# Fitting a nanobody to a cyanobacterial histidine kinase

A phenylalanine on a helix is the landmark of this site on a multisensor hybrid histidine kinase from Cyanobacteriota. The binder is a 115-residue nanobody. All structures and outcomes here are computed predictions, untested by experiment.

Target sequence: MQTKRILIIDDEETIQTVVQFGIKMAAGWEVFTASSGFEGIQAAQTAKPDAILLDVMMPDMDGIATFKELQSHSETEQIPVILLTAKAQTAEKRQFNDLGVSGVITKPFNSLDLPEQISRILHW

Starting binder: QLQLVESGGGLVQAGGSMRLSCAASRNIRDYFMGWHRQAPGKQRELVAKIYGGLTEYADSVKGRFTISRDNTKNTVYLQMNSLKVEDTAVYYCAAIDPYDNSDYWGQGTQVTVSS

Predicted complex (target, then binder):
């Protein structure tokens, strides 16, 4: 079983904490945090994570803009991105799939289930 | 409703030690527990957090502060050693529900470190 490296991009410290501690406790994976889209893009290039959890609603650079920027760089375009969102309606999920994200996790979530959810979405 | 009450703050000279306590109104075993602080004019920042055997500390306090918990007393502690004037802040206890991400905060306790 290989340790995975996850980057969470979310401006809410509460969400960063539940993702970080939930994943570490449930699976022992490494978790990196970023508080903005700009910080997140830099962290993705530096840490080279196996997957990115990306909040849709951030004040400076929203998650959609952040995703598009990640796709524009060869060193990050291949990293799978899973969106975190309160918007779970069927039409919203279709819109997200059309962007090319790997999946969607709705808030609130059970943080101790995150490794299983990520693995299911990414076929790990 | 989970309630958190901090105690143990006060005035201490630089280089000294102080222990903060956070008493919870209910069992805290399943909560992510932590201490945060807010200095005047600054944003609130994480100091330390604990869940089960996992702990994490802000870089500015590593080696000087230790978070611990006693589940039988529903209490979380922050042992602060080698205190610096820069540690002066209101310290808040926080609990986060891992299942729905709700958070709960205490009212805070003042720590003042004098030179």

Numbering runs sequentially along each chain, with no antibody scheme. Every swap is in the binder, and each trial modifies the current lead, initially the starting binder. Swaps carry forward only when a variant takes the lead.

## Trial 1

Q: Binder Tyr51, in CDR2, rests against target Phe21 and Met25. Can the Y51L variant out-bind the current lead in the model?

A: No, it falls far short. No reliable pose emerges, suggesting that this version of the interface depends on the broad aromatic ring.

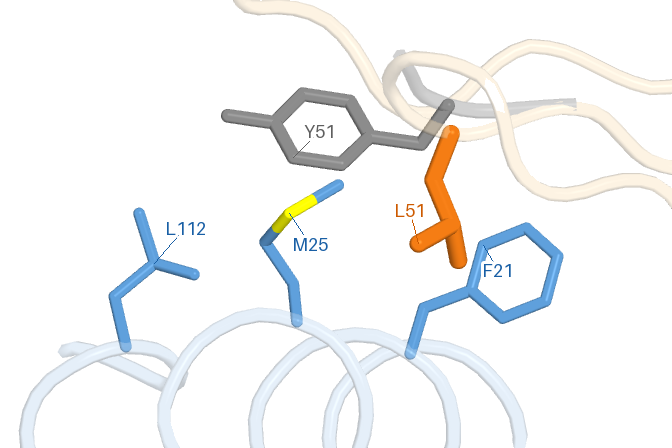
Y51L overlaid on the earlier pose near target Phe21, Met25 and Leu112, with the old side chain gray, the new one orange and target residues blue. Dashes in these pictures mark polar contacts in a single prediction; the text follows the consensus of the predictions, so the two can differ.

## Trial 2

Q: Binder Gly52, in CDR2, makes no lasting target contact. What's G52P likely to do to predicted binding?

A: Likely diminish it greatly. The binder's placement becomes uncertain, perhaps because the loop needs a backbone shape that glycine allows.

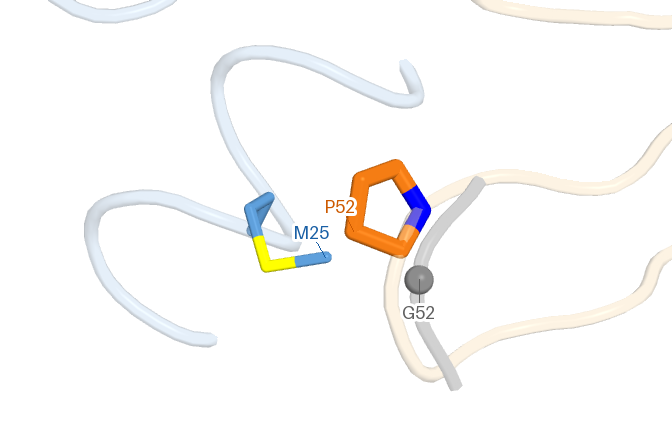
G52P overlaid on the earlier pose near target Met25.

## Trial 3

Q: Binder Gly53 also lacks a steady partner. Is it true, as my colleague thinks, that G53S is predicted to bind more poorly than the current lead?

A: No, predicted binding is comparable, and the swap is dropped. The binder docks differently, with Ser53 hydrogen-bonding to target Glu69 through backbone and side chain, for no net gain.

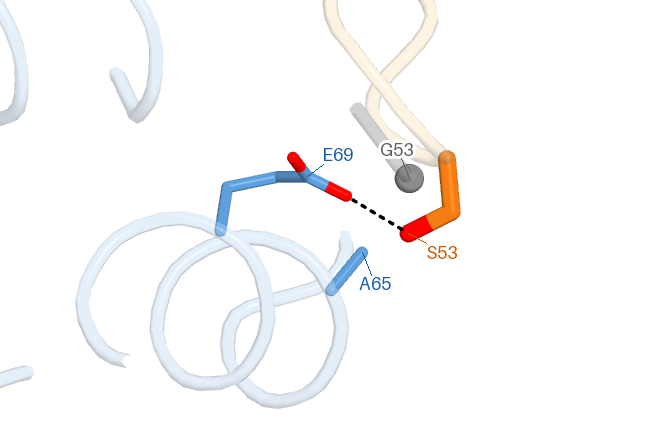
G53S near target Ala65 and Glu69, with the old binder overlaid on the new pose.

## Trial 4

Q: Binder Glu56 touches target Phe21 and forms a salt bridge with Lys24; binder Asn101, in CDR3, hydrogen-bonds to the target's Phe109 backbone. Can E56L/N101M out-bind the current lead in the model?

A: No, it falls far short, with no dependable pose. Neither new side chain can reproduce those polar links, so either could be responsible.

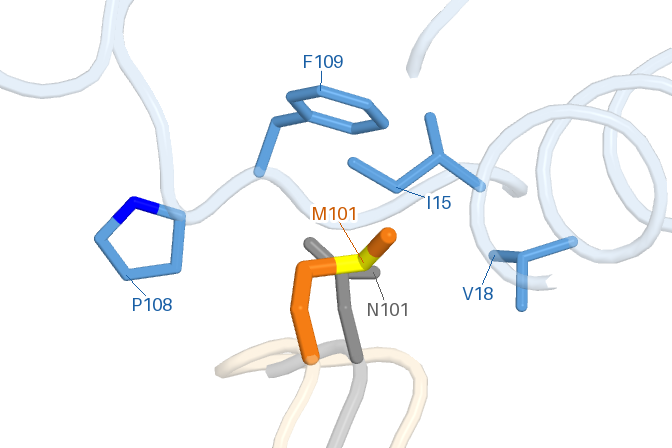
N101M near target Ile15, Val18, Pro108 and Phe109.

## Trial 5

Q: Binder Gly52 has no steady contact, Thr55 grazes target Phe21, and binder Asn101 bonds to target Phe109. What's G52Y/T55V/N101V likely to do to predicted binding?

A: Likely diminish it. The pose is unresolved. Losing glycine's flexibility or asparagine's hydrogen bond may contribute.

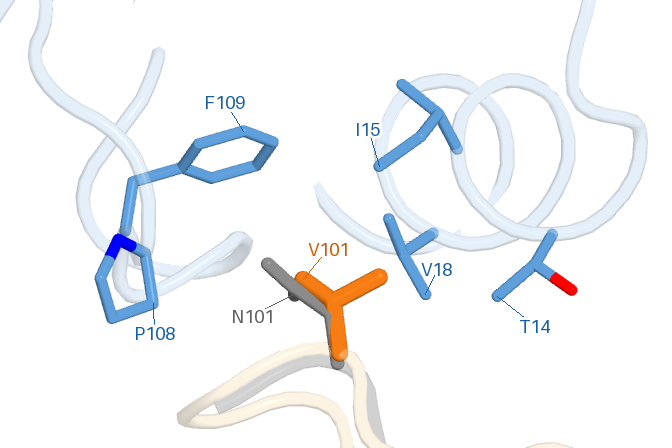
N101V near target Ile15, Val18 and Phe109.

## Trial 6

Q: Y51R replaces the ring lying against target Phe21 and Met25. Is my colleague right to expect poorer binding?

A: Yes, predicted binding is much poorer. No convincing pose forms, plausibly because charged arginine suits this nonpolar patch badly.

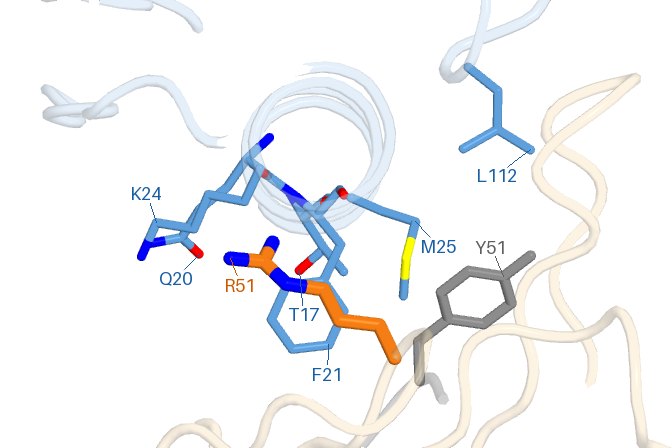
Y51R overlaid on the earlier pose near target Phe21, Lys24 and Met25.

## Trial 7

Q: Binder Phe32, in CDR1, meets target Val18 and Phe21; binder Glu56 meets target Phe21 and Lys24; binder Tyr99 meets target Asn110 and Leu112. Can F32Y/E56Y/Y99F out-bind the current lead in the model?

A: No, it falls far short and cannot be placed reliably. A buried hydroxyl or the lost salt bridge might explain this, but the swaps are not separated.

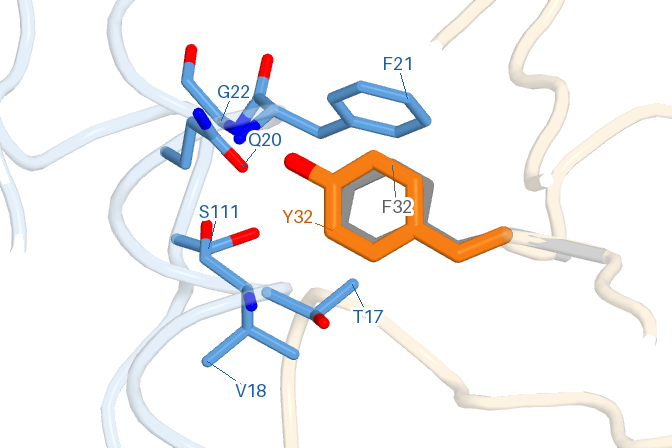
F32Y overlaid on the earlier pose near target Val18 and Phe21.

## Trial 8

Q: Binder Asp103, in CDR3, hydrogen-bonds to target Thr14. What's D103L likely to do to predicted binding?

A: Likely enhance it, and this becomes the current lead. Leu103 only brushes target Thr14, while binder Leu46 gains contact with target Glu13. Removing a negative charge near that acidic region may outweigh the lost bond.

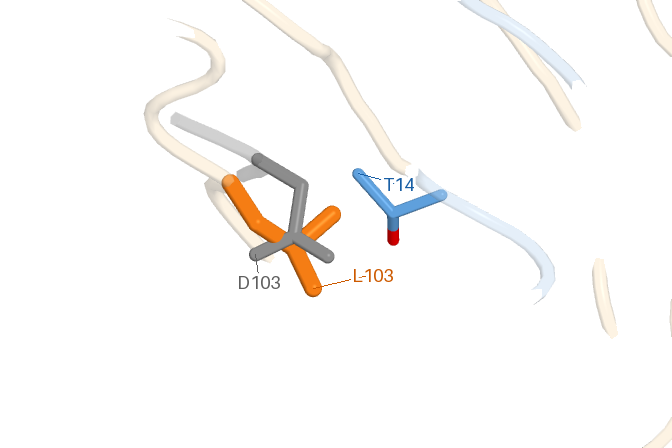
D103L beside target Thr14.

## Trial 9

Q: Binder Phe32 now touches target Thr17, Val18, Phe21 and Ser111. Binder Lys49, in CDR2, pairs with target Glu13, hydrogen-bonds to Thr17 and Gln20, and leans on Phe21. Is my colleague right to expect poorer binding from F32S/K49D?

A: Yes, predicted binding is far poorer, without a trustworthy pose. Serine offers little packing surface and aspartate may repel target Glu13; either could matter.

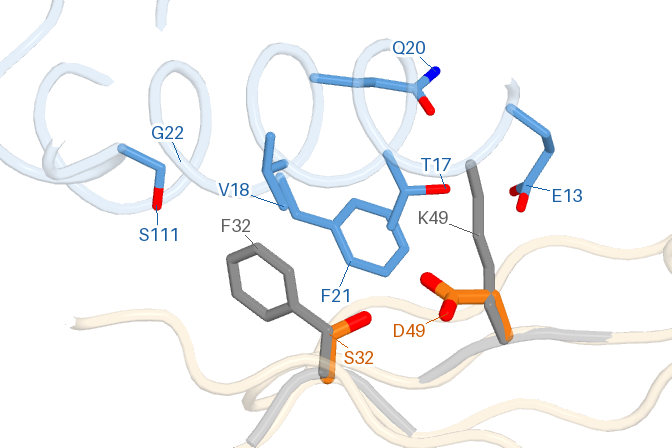
F32S/K49D overlaid on the earlier pose near target Glu13, Thr17 and Phe21.

## Trial 10

Q: Binder Asn101 touches target Pro108 and bonds to the Phe109 backbone. Can N101H out-bind the current lead in the model?

A: Yes, it can, and it is kept. His101 retains the bond and nestles against target Ile15, Val18 and Phe109, probably benefiting from a ring that both packs and bonds. Binder Leu103 settles onto target Thr14, though binder Leu46 leaves target Glu13 and binder Pro98 loses its bonds to target Ser111.

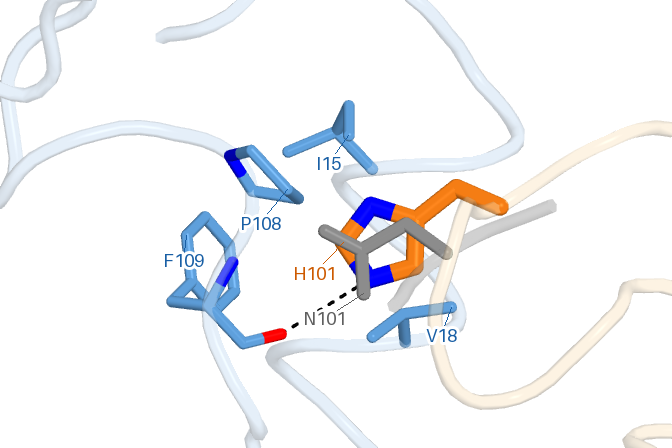
N101H among target Ile15, Val18, Pro108 and Phe109.

## Trial 11

Q: Binder Asp97, in CDR3, has no consistent target contact. What's D97S likely to do to predicted binding?

A: Likely enhance it, so the swap carries forward. Ser97 has no steady partner either, but binder His101 gains target Pro108. The benefit may be indirect, through loop shape or charge.

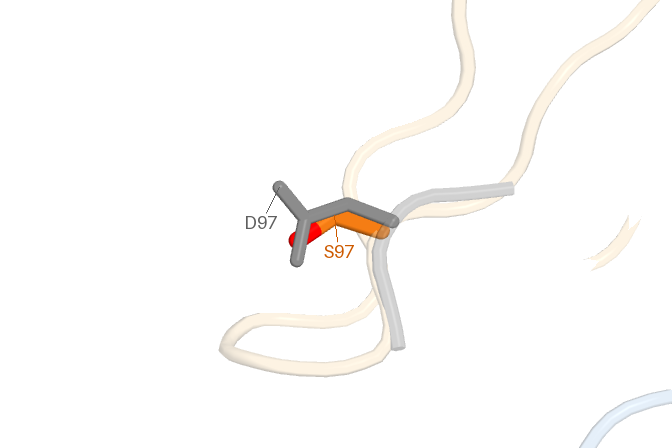
D97S, with no target residue close enough to draw.

## Trial 12

Q: Binder Phe32 contacts target Thr17, Val18 and Phe21; binder Tyr51 contacts target Phe21 and Met25; binder Pro98 skims target Phe109. Is my colleague right to expect poorer binding from F32V/Y51L/P98V?

A: No, it is predicted to bind more strongly and takes the lead. Val98 makes a backbone-to-backbone hydrogen bond with target Ser111 and touches Leu112. Val32 keeps target Thr17 and Phe21, and Leu51 keeps tyrosine's partners. Binder Tyr99 gains target Asn110, while binder Lys49 and Glu56 lose bonds to target Gln20.

Y51L alone is very costly in trial 1, so its effect seems to depend on the surrounding residues. No single swap can take the credit.

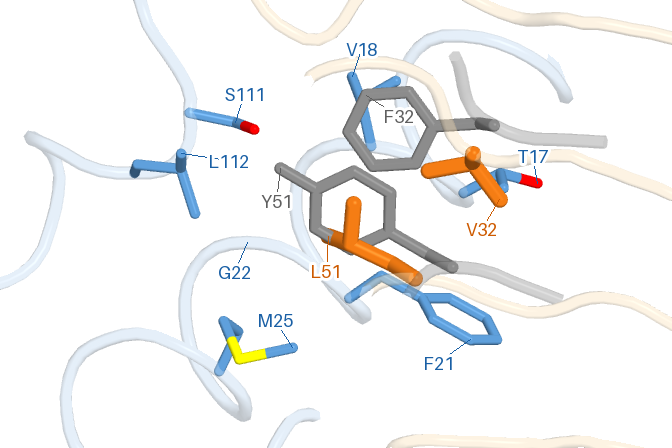
F32V/Y51L near target Thr17, Val18, Phe21 and Met25.

## Trial 13

Q: Binder Lys49 bonds to target Thr17 and lies along it and Phe21; binder Tyr99 touches target Asn110. Can K49V/Y99L out-bind the current lead in the model?

A: No, it falls far short. Leu99 keeps target Asn110, but Val49 reaches only target Phe21, and binder Val32 also loses target Thr17. Releasing that threonine is a plausible cause.

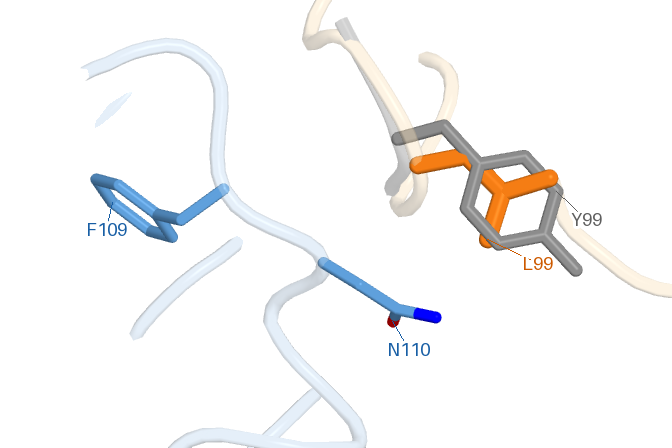
Y99L near target Phe109 and Asn110.

## Trial 14

Q: Binder Gly52 and Ser97 lightly touch target Met25 and Val18, respectively. What's G52K/S97T likely to do to predicted binding?

A: Likely diminish it sharply. Lys52 rests on target Met25 and Thr97 still grazes target Val18, so contacts don't explain the drop. Backbone strain from replacing glycine might.

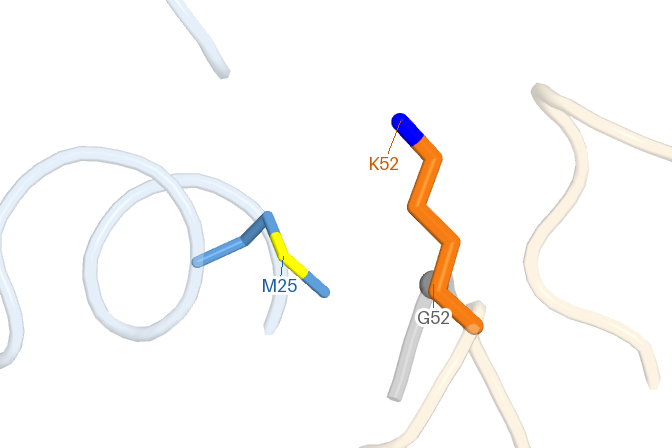
G52K beside target Met25.

## Trial 15

Q: Binder Leu54 covers target Phe21, Lys24 and Met25; binder Ile96 covers target Thr14, Thr17 and Val18; binder Ser97 grazes that valine. Is my colleague right to expect poorer binding from L54W/I96N/S97L?

A: Yes, the prediction agrees. Trp54 adds a bond to the target's Lys24 backbone, binder His101 gains target Lys107, and Leu97 adds no contact. However, Asn96 loses target Thr17, and its polar amide may pack less well.

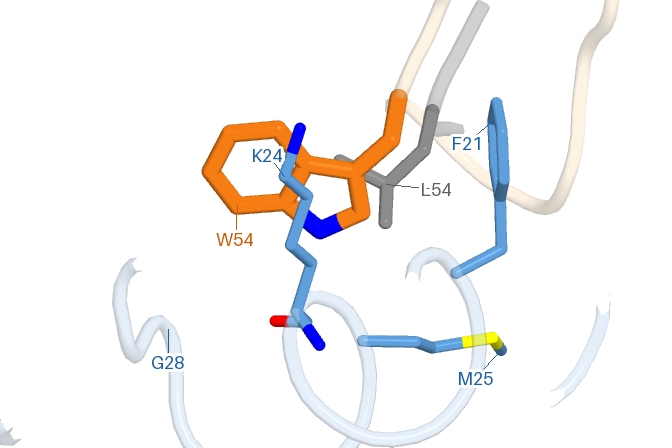
L54W near target Phe21, Lys24 and Met25.

## Trial 16

Q: Binder His101 sits among target Ile15, Val18, Pro108 and Phe109, bonding to the last one's backbone. Can H101L out-bind the current lead in the model?

A: No, it falls short. Leu101 loses the bond and target Pro108. Binder Val98 gains target Val18, but binder Leu103 leaves target Thr14. Nonpolar packing alone apparently cannot match histidine.

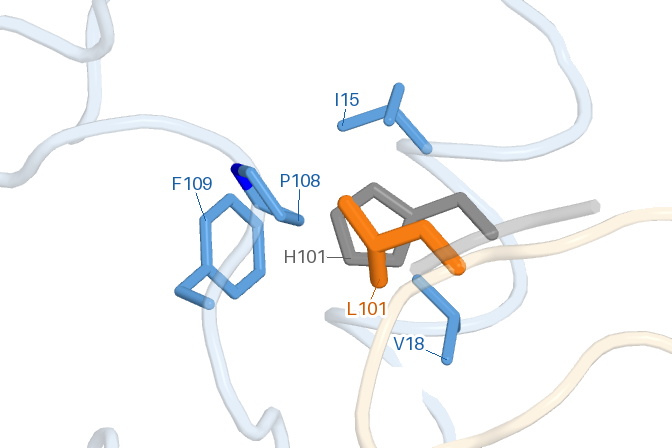
H101L among target Ile15, Val18, Pro108 and Phe109.

## Trial 17

Q: Binder Leu54 meets target Phe21, Lys24 and Met25, and binder Tyr99 meets target Asn110. What's L54V/Y99Q likely to do to predicted binding?

A: Likely enhance it, and both swaps stay. Val54 keeps the same partners, Gln99 skims target Pro108, Phe109 and Asn110, and binder Val32 regains target Val18. Smaller side chains may let the binder seat better.

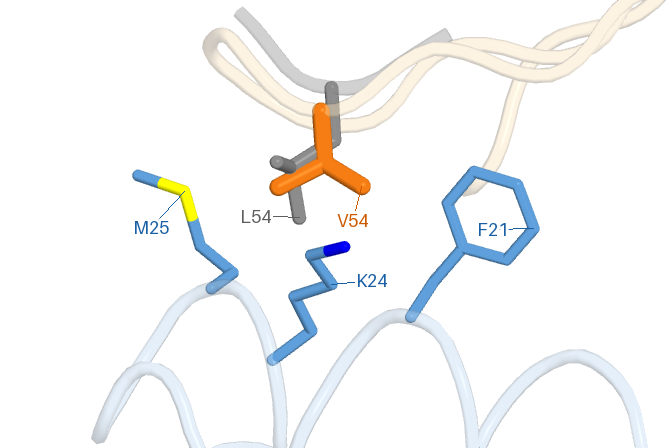
L54V near target Phe21, Lys24 and Met25.

## Trial 18

Q: Binder Val32, Lys49 and Leu51 surround target Phe21, between them also engaging Thr17, Val18 and Met25. Is my colleague right to expect poorer binding from V32S/K49L/L51I?

A: Yes, predicted binding is much poorer, and the pose changes. Ser32 keeps only target Phe21, Ile51 meets target Val18 and Phe21, and Leu49 merely brushes target Gly22, Ser111 and Leu112. The replaced cluster probably helps orient the binder.

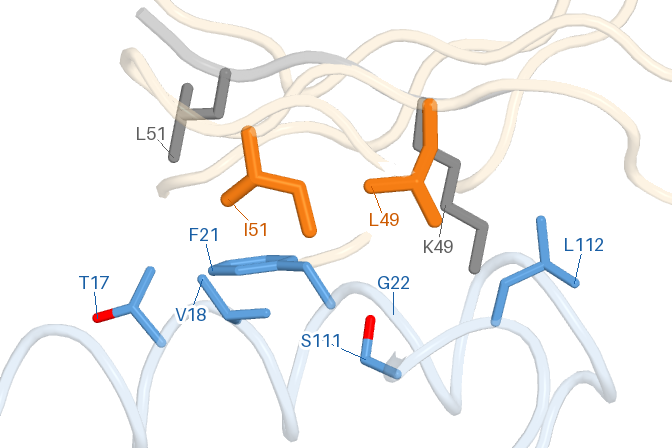
K49L/L51I near target Thr17, Val18 and Phe21, with the old binder overlaid on the new pose.

## Trial 19

Q: Binder Val98 bonds to the target's Ser111 backbone and touches Leu112. Can V98F out-bind the current lead in the model?

A: No, it falls far short. Phe98 reaches target Val18, Gly22 and Leu112 but loses the backbone bond, and binder Val32 loses target Val18. The ring likely crowds the site.

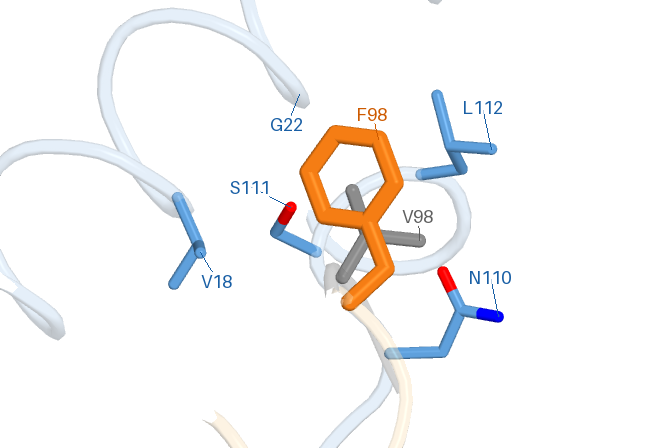
V98F near target Val18, Gly22, Ser111 and Leu112.

## What this target wants

The best design is that of trial 17, carrying F32V/Y51L/L54V/D97S/P98V/Y99Q/N101H/D103L. It is predicted to bind far better than the starting binder.

Final sequence: QLQLVESGGGLVQAGGSMRLSCAASRNIRDYVMGWHRQAPGKQRELVAKILGGVTEYADSVKGRFTISRDNTKNTVYLQMNSLKVEDTAVYYCAAISVQDHSLYWGQGTQVTVSS

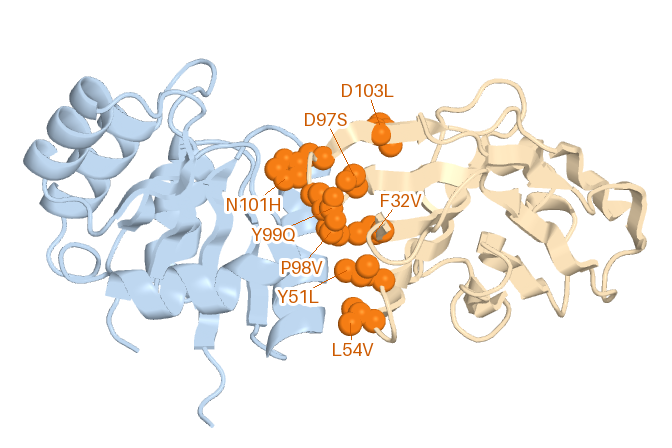
The final complex, with the target pale blue, the binder pale orange and changed side chains as orange spheres.

The predictions favor compact nonpolar side chains at binder positions 32, 51 and 54 around target Phe21, though these swaps succeed only in combinations here. They also favor retaining binder Lys49, which hydrogen-bonds to target Thr17; binder Glu56, against target Phe21; and binder Ile96, across target Thr14, Thr17 and Val18. That evidence likewise comes from grouped swaps.

In CDR3, the clearest preference is histidine at 101, which packs while bonding to the target's Phe109 backbone. Valine at 98 fits beside target Leu112 and permits a backbone bond to Ser111. Serine at 97 and leucine at 103 each outperform aspartate.

The predictions argue against replacing binder Gly52, putting arginine at 51 or a bulky ring at 98, and giving up the hold on target Thr17. Added contacts alone are a poor guide, since several variants gain some and still fare worse.